# Nanobody swaps against the StkP PASTA domain

The binder, a 125-residue nanobody, covered a surface of short strands, loops and one side of a helix on a PASTA domain of StkP, a serine/threonine kinase from Streptococcus pneumoniae. All structures and outcomes here were computed predictions, and none was tested by experiment.

Target sequence: TPATIAIPDVAGQTVAEAKATLKKANFEIGEEKTEASEKVEEGRIIRTDPGAGTGRKEGTKINLVVSS

Starting binder: EVQLVESGGGLVQPGGSLRLSCAASGFIFEFHTMSWVRQAPGKGLEWVATIFPEGKVAYYVDSVKGRFTISRDNAKKSLYLQMNSLRAEDTAVYYCARNSPGSGYYYDTAYFDHRGQGTLVTVSS

This is the structural model for those sequences.
């Protein structure tokens, strides 16, 4: 039965950590985008797109928004 | 240090409503998936609801769907549970809990890394 998987929350992780987490959950890595943030250390994940908790099927590409 | 402080519990009649609040400190609240869990007298912890960091996606245990609404205010570092149409079986200590990041098991209480002291909700005539 095809199932959706909730996208793991990876906010605050480094890019490398976030990629590993998403791949372990059987997602693919999409684009890396940057965004300025005063709350998130440079080089760490602000959020994913689609956002954490969104149900998507295995292999869906998940974009990373990284703090600059 | 991580602190989670629940409030809003009390005595309410069946069919009534109650709103629980949780004040968070000591961590970047908006990075974390948050949950409400409850423990009825003499029972283990039961997952109630989970809300993800952006506040757009939430999941509920079947027994509360349509009656309870989880929400969050990331600017105020606060988590809420609106409980409507309360029933006697909802009587429990309700805990604000932080989910372990990246687990994927948002409903599994073994993967909550912090929990507050709880607030008692009693639904009784």
């Amino acid at each position: 039965t095809p199932a959706t998987i909730a996208i793991p929350d990876v906010a605050g992780q480094t890019v490398a950590e976030a990629k590993a987490t998403l791949k372990k959950a059987n997602f693919e890595i999409g684009e890396e985008k940057t965004e300025a943030s005063e709350k998130v250390e440079e080089g760490r994940i602000i959020r994913t797109d689609p956002g954490a908790g969104t149900g998507r099927k295995e292999g869906t590409k998940i974009n990373l928004v990284v703090s600059s | 240090e991580v602190q989670l402080v629940e409030s809003g519990g009390g005595l309410v009649q069946p069919g009534g409503s109650l709103r629980l609040s949780c004040a968070a400190s000591g961590f970047i609240f908006e990075f974390h998936t948050m949950s409400w869990v409850r423990q009825a007298p003499g029972k283990g912890l039961e997952w109630v609801a989970t809300i993800f960091p952006e506040g757009k996606v939430a999941y509920y245990v079947d027994s509360v769907k349509g009656r309870f609404t989880i929400s969050r205010d990331n600017a105020k570092k606060s988590l809420y549970l609106q409980m409507n149409s309360l029933r006697a079986e909802d009587t429990a200590v309700y805990y604000c809990a932080r989910n372990s990041p990246g687990s994927g098991y948002y409903y599994d209480t073994a993967y909550f890394d912090h929990r507050g002291q709880g607030t008692l909700v009693t639904v009784s005539s």

The covered surface comprised target residues I5 to D9, A11 to Q13, K39, V40, R47 and G51 to G55, with T21, K24 and A25 on the helix. Each step applied one or more swaps to the running best, initially the starting binder. Nanobody positions are numbered sequentially, without an antibody scheme.

## Step 1: F31->L

F31->L replaced an aromatic ring in CDR1 with a smaller aliphatic side chain. The starting binder could not be placed reliably on the target, so F31 had no known partners. Predicted binding was probably diminished by the swap, which was dropped. The variant had no reliable placement either, leaving no contacts to explain the result.

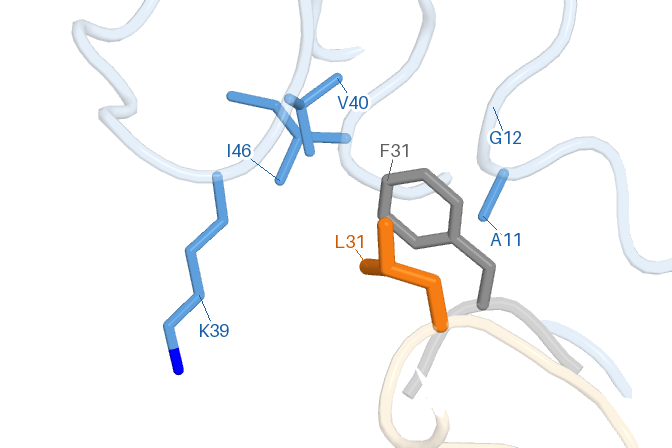
F31->L, with the old side chain in gray, the new one in orange and target A11, G12, K39, V40 and I46 in blue. These views use one predicted model apiece and draw its polar contacts as dashes; a bond that most other predictions lack is treated as absent in the text.

## Step 2: H32->T

H32->T put a small hydroxyl-bearing residue in place of the neighboring histidine, whose partners were also unknown. The swap kept predicted binding about steady and was not retained. The binder's position remained uncertain, so little could be inferred about either side chain.

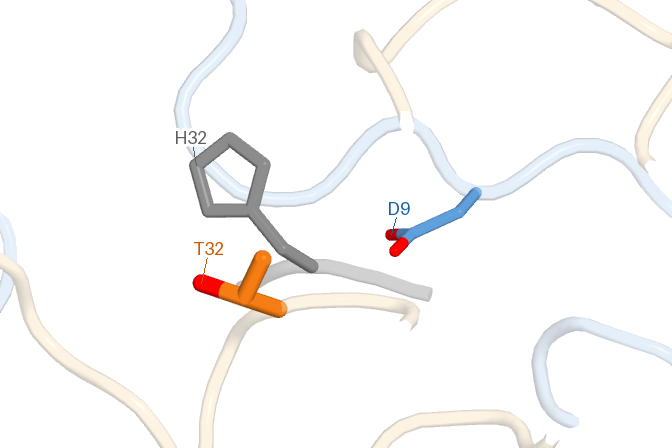
H32->T, shown with target D9.

## Step 3: P53->S

P53->S exchanged a CDR2 proline, again without assignable contacts, for serine. Predicted affinity afterward stood far above that of the running best, and the swap was carried forward.

The binder now had a well-defined pose, with S53 hydrogen-bonded to target D9 through both backbone and side chain. Proline has neither a backbone NH nor a hydroxyl to offer a carboxylate. Serine has both, which probably explained the gain.

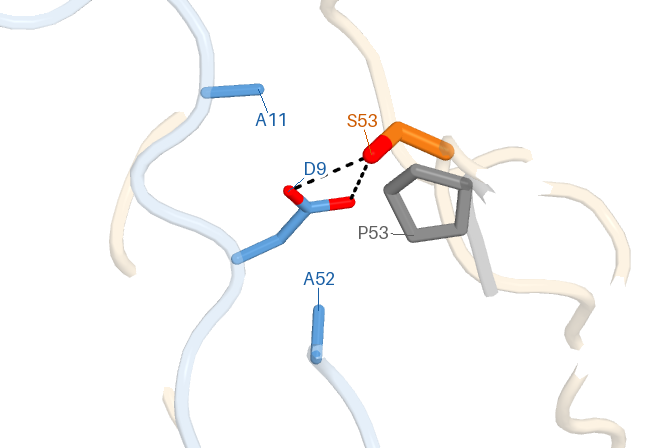
P53->S, shown with target D9, A11 and A52.

## Step 4: T33->A + E54->G

T33->A + E54->G trimmed two binder side chains. T33 had hydrogen-bonded to target D9, while E54 had only grazed target R47, G51 and A52. Should the binder carry both swaps, the prediction ran, its affinity would fall steeply. Neither was kept.

A33 lost the hydrogen bond and G54 had no lasting contact, although binder E30 gained a salt bridge to target K39. The missing hydroxyl, the missing charge or a looser CDR2 could each have contributed, and this step could not separate them.

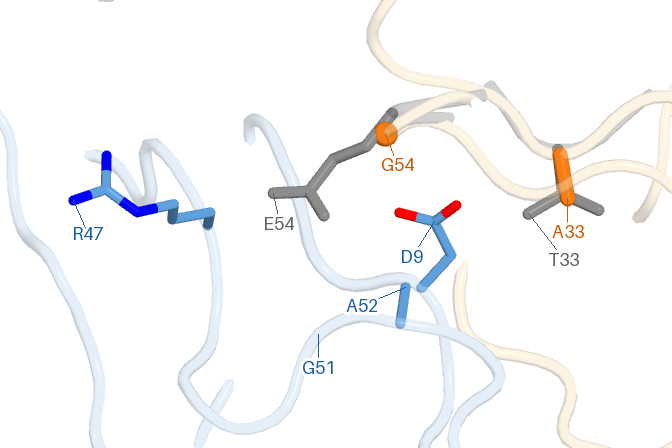
T33->A + E54->G, shown with target D9, R47, G51 and A52.

## Step 5: G102->H

G102->H added a ring to a CDR3 position that had lightly brushed target P8, D9, Q13 and T21. The takeaway was that modelled binding held roughly steady, and glycine stayed.

H102 found no stable partner. Binder S103 settled against target K24, while binder Y59 lost its contact with target G53, so the gain and loss may have cancelled.

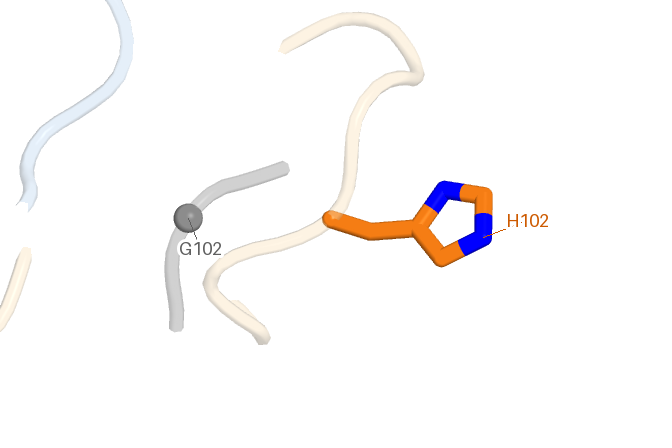
G102->H, with the old binder laid onto the new pose and no target residue close enough to draw.

## Step 6: F31->V + F52->Y

This step examined F31->V + F52->Y. Binder F31 had rested on target A11, G12 and V40, and binder F52, in CDR2, on target A52 and G53. Predicted binding was greatly diminished, and the pair was discarded.

No dependable pose remained. Alanine and glycine leave shallow surfaces that a flat ring can cover well. Valine may have been too short for its patch, or the tyrosine hydroxyl may have lacked room, but neither swap was isolated.

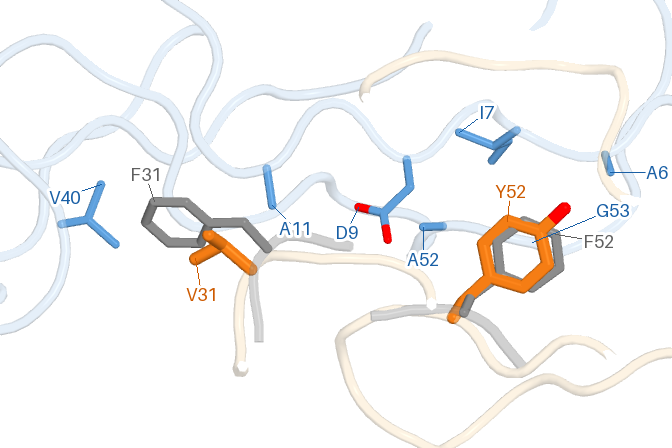
F31->V + F52->Y, shown with target A6, I7, D9, A11, V40, A52 and G53.

## Step 7: E30->D + F52->S

E30->D + F52->S shortened a CDR1 acid that had just reached target K39 and removed the ring lying over target A52 and G53. Together the swaps lowered predicted binding sharply, leaving the running best unchanged.

The variant could not be placed with confidence. A small polar serine would cover little of the surface beneath phenylalanine, a plausible cause, though this step alone could not assign the loss.

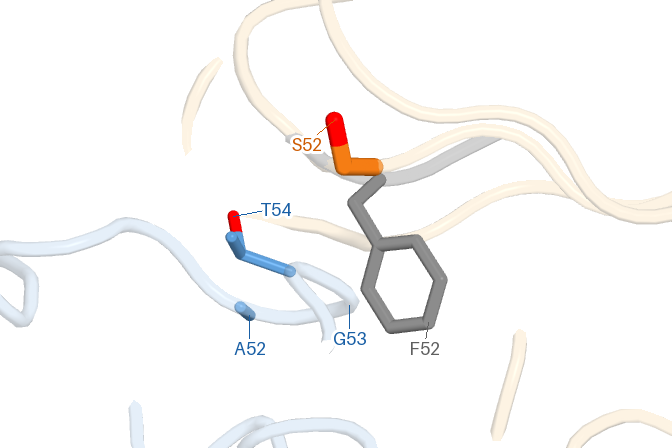
F52->S, with the old binder laid onto the new pose, shown with target A52, G53 and T54.

## Step 8: E30->D

E30->D alone removed a methylene from the glutamate that had skimmed target K39. Computed affinity stood slightly above that of the running best, and the swap was adopted.

D30 formed a salt bridge with target K39, perhaps because the shorter side chain held its charge in a better position. The result also pointed to F52->S as the damaging swap in step 7.

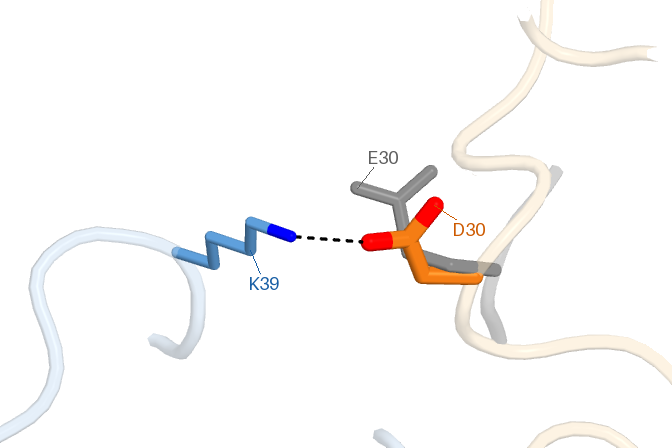
E30->D, shown with target K39.

## Step 9: F52->L + P101->Q

F52->L + P101->Q replaced the ring on target A52 and G53, along with a CDR3 proline in faint contact with target Q13. Should the binder carry this pair, its affinity was expected to fall a long way, so both were left out.

The pose became uncertain. Leucine is hydrophobic but lacks a flat face, and glutamine would make the loop less rigid than proline did. Either change could have been responsible.

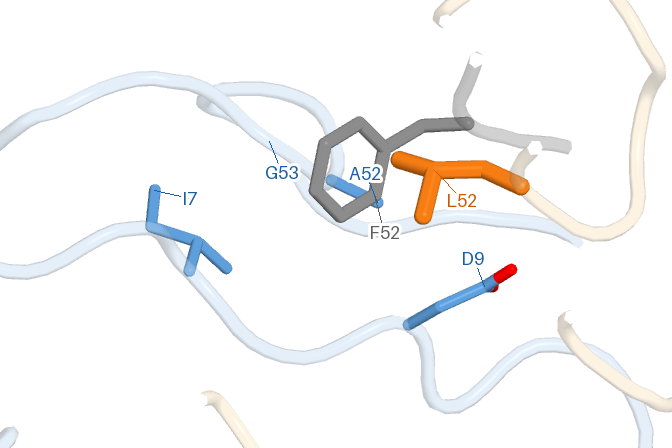
F52->L, shown with target I7, D9, A52 and G53.

## Step 10: D30->Q + S103->V

D30->Q + S103->V removed the charge paired with target K39 and put valine in place of a CDR3 serine that had grazed target P8. The takeaway was a slight improvement in predicted binding, and both swaps entered the running best.

Q30 only brushed target K39 and V40, V103 had no persistent contact, and binder G102 lost a backbone hydrogen bond it had by then formed with target D9. These contacts did not explain the gain, but they suggested that the salt bridge was dispensable.

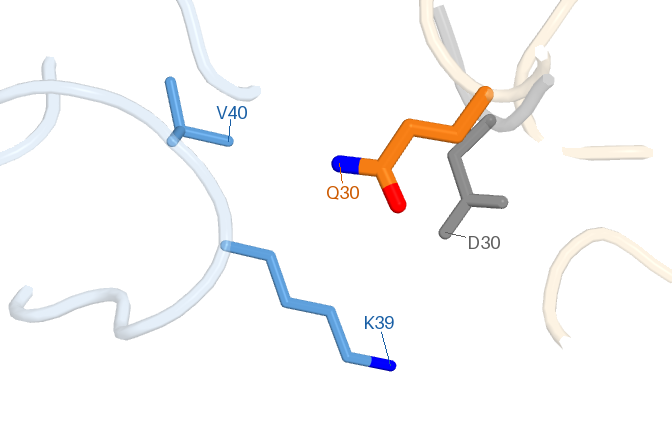
D30->Q, shown with target K39 and V40.

## Step 11: Q30->E + S53->A

This step examined Q30->E + S53->A. Binder Q30 had lain at the edge of target K39 and V40, and binder S53 had hydrogen-bonded to target D9. Modelled binding was severely diminished, and the pair was dropped.

The binder no longer had a reliable placement. Glutamate at position 30 had been compatible with a clear pose in step 3, making S53->A the likelier cause. Alanine retains the backbone NH, so the serine hydroxyl probably mattered in its own right.

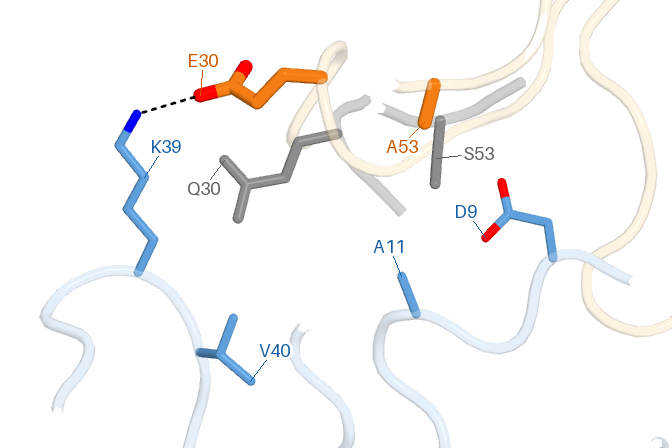
Q30->E + S53->A, shown with target D9, A11, K39 and V40.

## Step 12: F52->I + G102->Y

F52->I + G102->Y removed a ring from CDR2 and added one to CDR3. F52 had pressed against target D9, A52 and G53, while G102 had skimmed target D9, Q13 and T21. The swaps lowered predicted binding by a wide margin and were not retained.

No trustworthy pose emerged. Position 102 had accepted histidine, whereas every variant lacking F52 had fared badly. That cast suspicion on the branched isoleucine, although a clash from tyrosine could not be excluded.

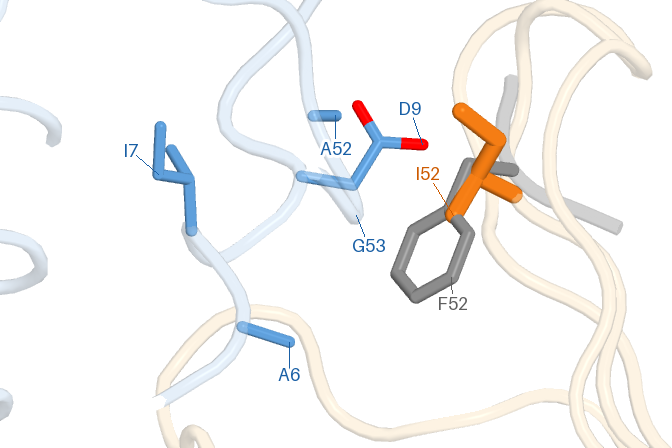
F52->I, shown with target A6, I7, D9, A52 and G53.

## Step 13: Q30->D + G104->I

Q30->D + G104->I replaced the glutamine loosely touching target K39 and V40, and a CDR3 glycine with no regular partner. Predicted affinity stood plainly above that of the running best, and both swaps were carried forward.

I104 lay against target K24 and A25, and the backbones of binder G102 and target D9 were hydrogen-bonded again. D30 made no lasting contact this time. Isoleucine suits an alanine methyl and the hydrocarbon stem of a lysine, so the new helix contact plausibly contributed, though neither swap was isolated here.

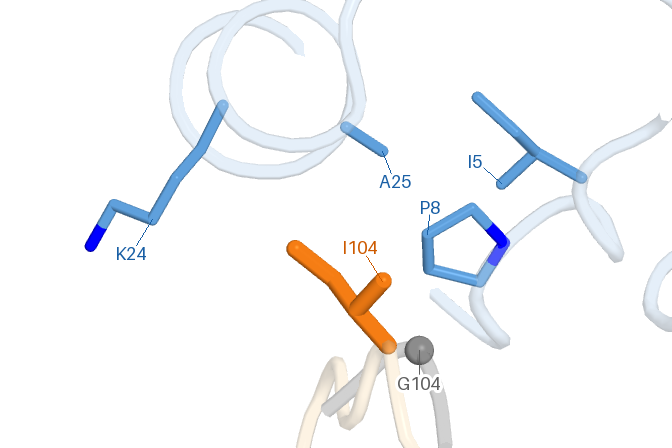
G104->I, shown with target I5, P8, K24 and A25.

## Step 14: V57->Q

V57->Q put a longer, polar side chain where a CDR2 valine had rested on target G53. Should the binder carry it, affinity was predicted to hold about steady. Valine stayed.

Q57 reached both G53 and T54 of the target, and binder D30 leaned on target K39 and formed a salt bridge. The position seemed tolerant, perhaps because it was exposed enough for the extra contact to matter little.

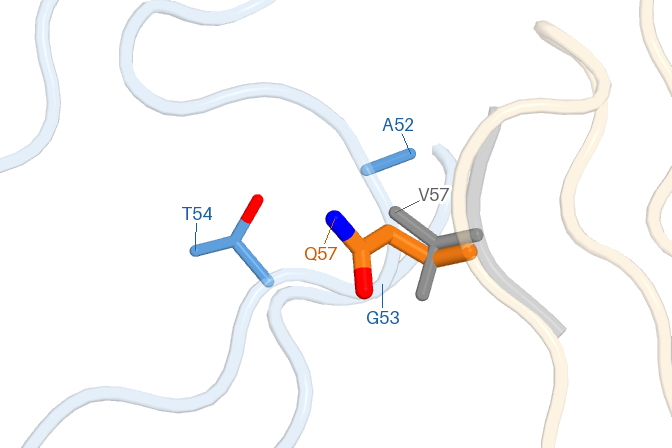
V57->Q, shown with target A52, G53 and T54.

## Step 15: Y106->Q

Y106->Q exchanged the CDR3 ring covering target A6 for a flexible amide. The takeaway was that predicted binding deteriorated greatly, and tyrosine was retained.

Q106 scarcely reached target A6, and binder G102 lost its backbone bond to target D9. A salt bridge and close contact between binder D30 and target K39 did not compensate. The ring probably both covered the alanine and braced CDR3.

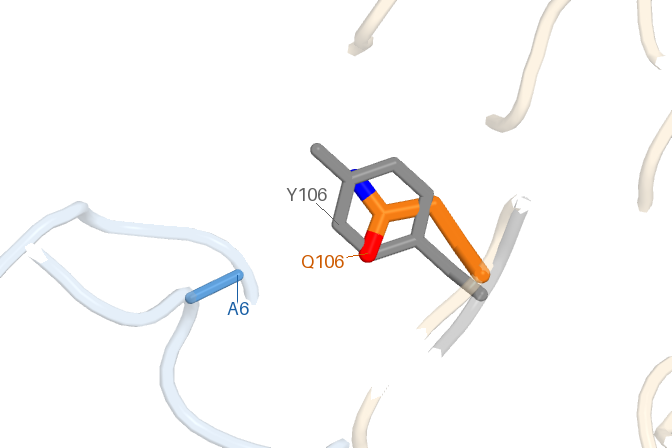
Y106->Q, shown with target A6.

## Step 16: E54->G

This step examined E54->G alone, at a CDR2 residue in marginal contact with target R47, G51 and A52. Predicted binding was greatly diminished, and glutamate stayed.

G54 had no stable partner. Binder F31 lost target G12 and binder F52 lost target D9, while binder D30 and F31 gained contact with target K39 and binder T33 moved against D9. Glycine may have loosened CDR2 or removed a longer-range attraction to target R47. This swap could have accounted for step 4 by itself, leaving the importance of T33 unresolved.

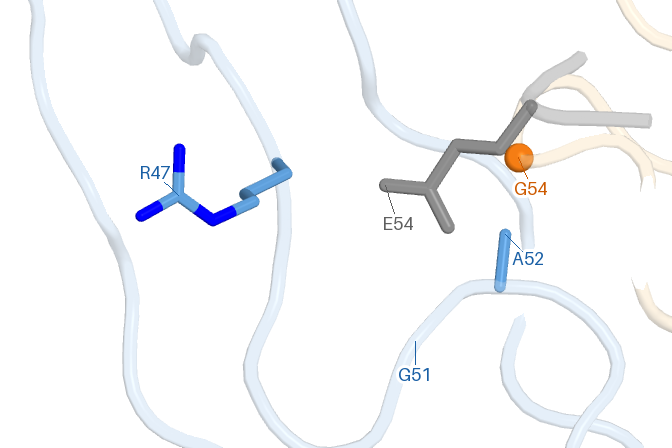
E54->G, shown with target R47, G51 and A52.

## E30->D + P53->S + S103->V + G104->I in combination

The overall best was the design from step 13, which differed from the start by these four swaps. It had a confidently modelled interface and far better predicted binding than the starting binder.

Final binder: EVQLVESGGGLVQPGGSLRLSCAASGFIFDFHTMSWVRQAPGKGLEWVATIFSEGKVAYYVDSVKGRFTISRDNAKKSLYLQMNSLRAEDTAVYYCARNSPGVIYYYDTAYFDHRGQGTLVTVSS

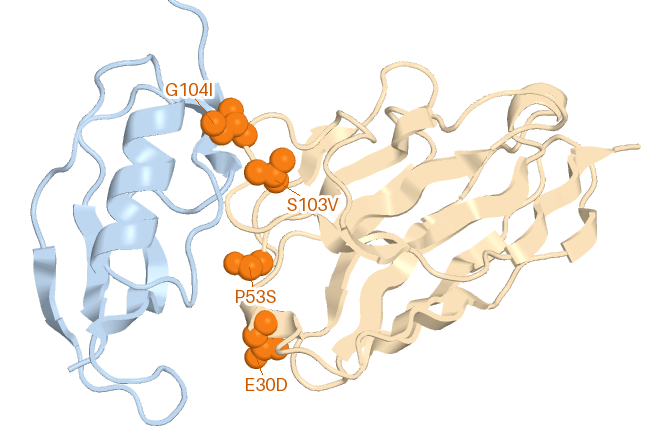
The whole final complex, with the target in pale blue, the binder in pale orange and the side chains that differ from the start as orange spheres.

## What the predictions favored

The predictions favored a binder that surrounded target D9 with hydrogen bonds, supplied by S53, T33 and the backbone of G102. Serine at position 53 had the clearest support.

Around that polar center, they favored aromatic rings over small target residues: binder F31 on A11, G12 and nearby V40, binder F52 on A52 and G53, and binder Y106 on A6. Binder V57 also rested on target G53, whose backbone hydrogen-bonded to binder Y59. Glutamate was preferred at binder position 54, and a hydrophobic residue at 104 probably helped by reaching the helix.

Binder positions 30, 57 and 103 allowed some variation, and a salt bridge to target K39 was a poor guide to the outcome. The choices to avoid, by these predictions, were proline and probably alanine at 53, glycine at 54, glutamine at 106, and most likely replacing F52 or shrinking F31.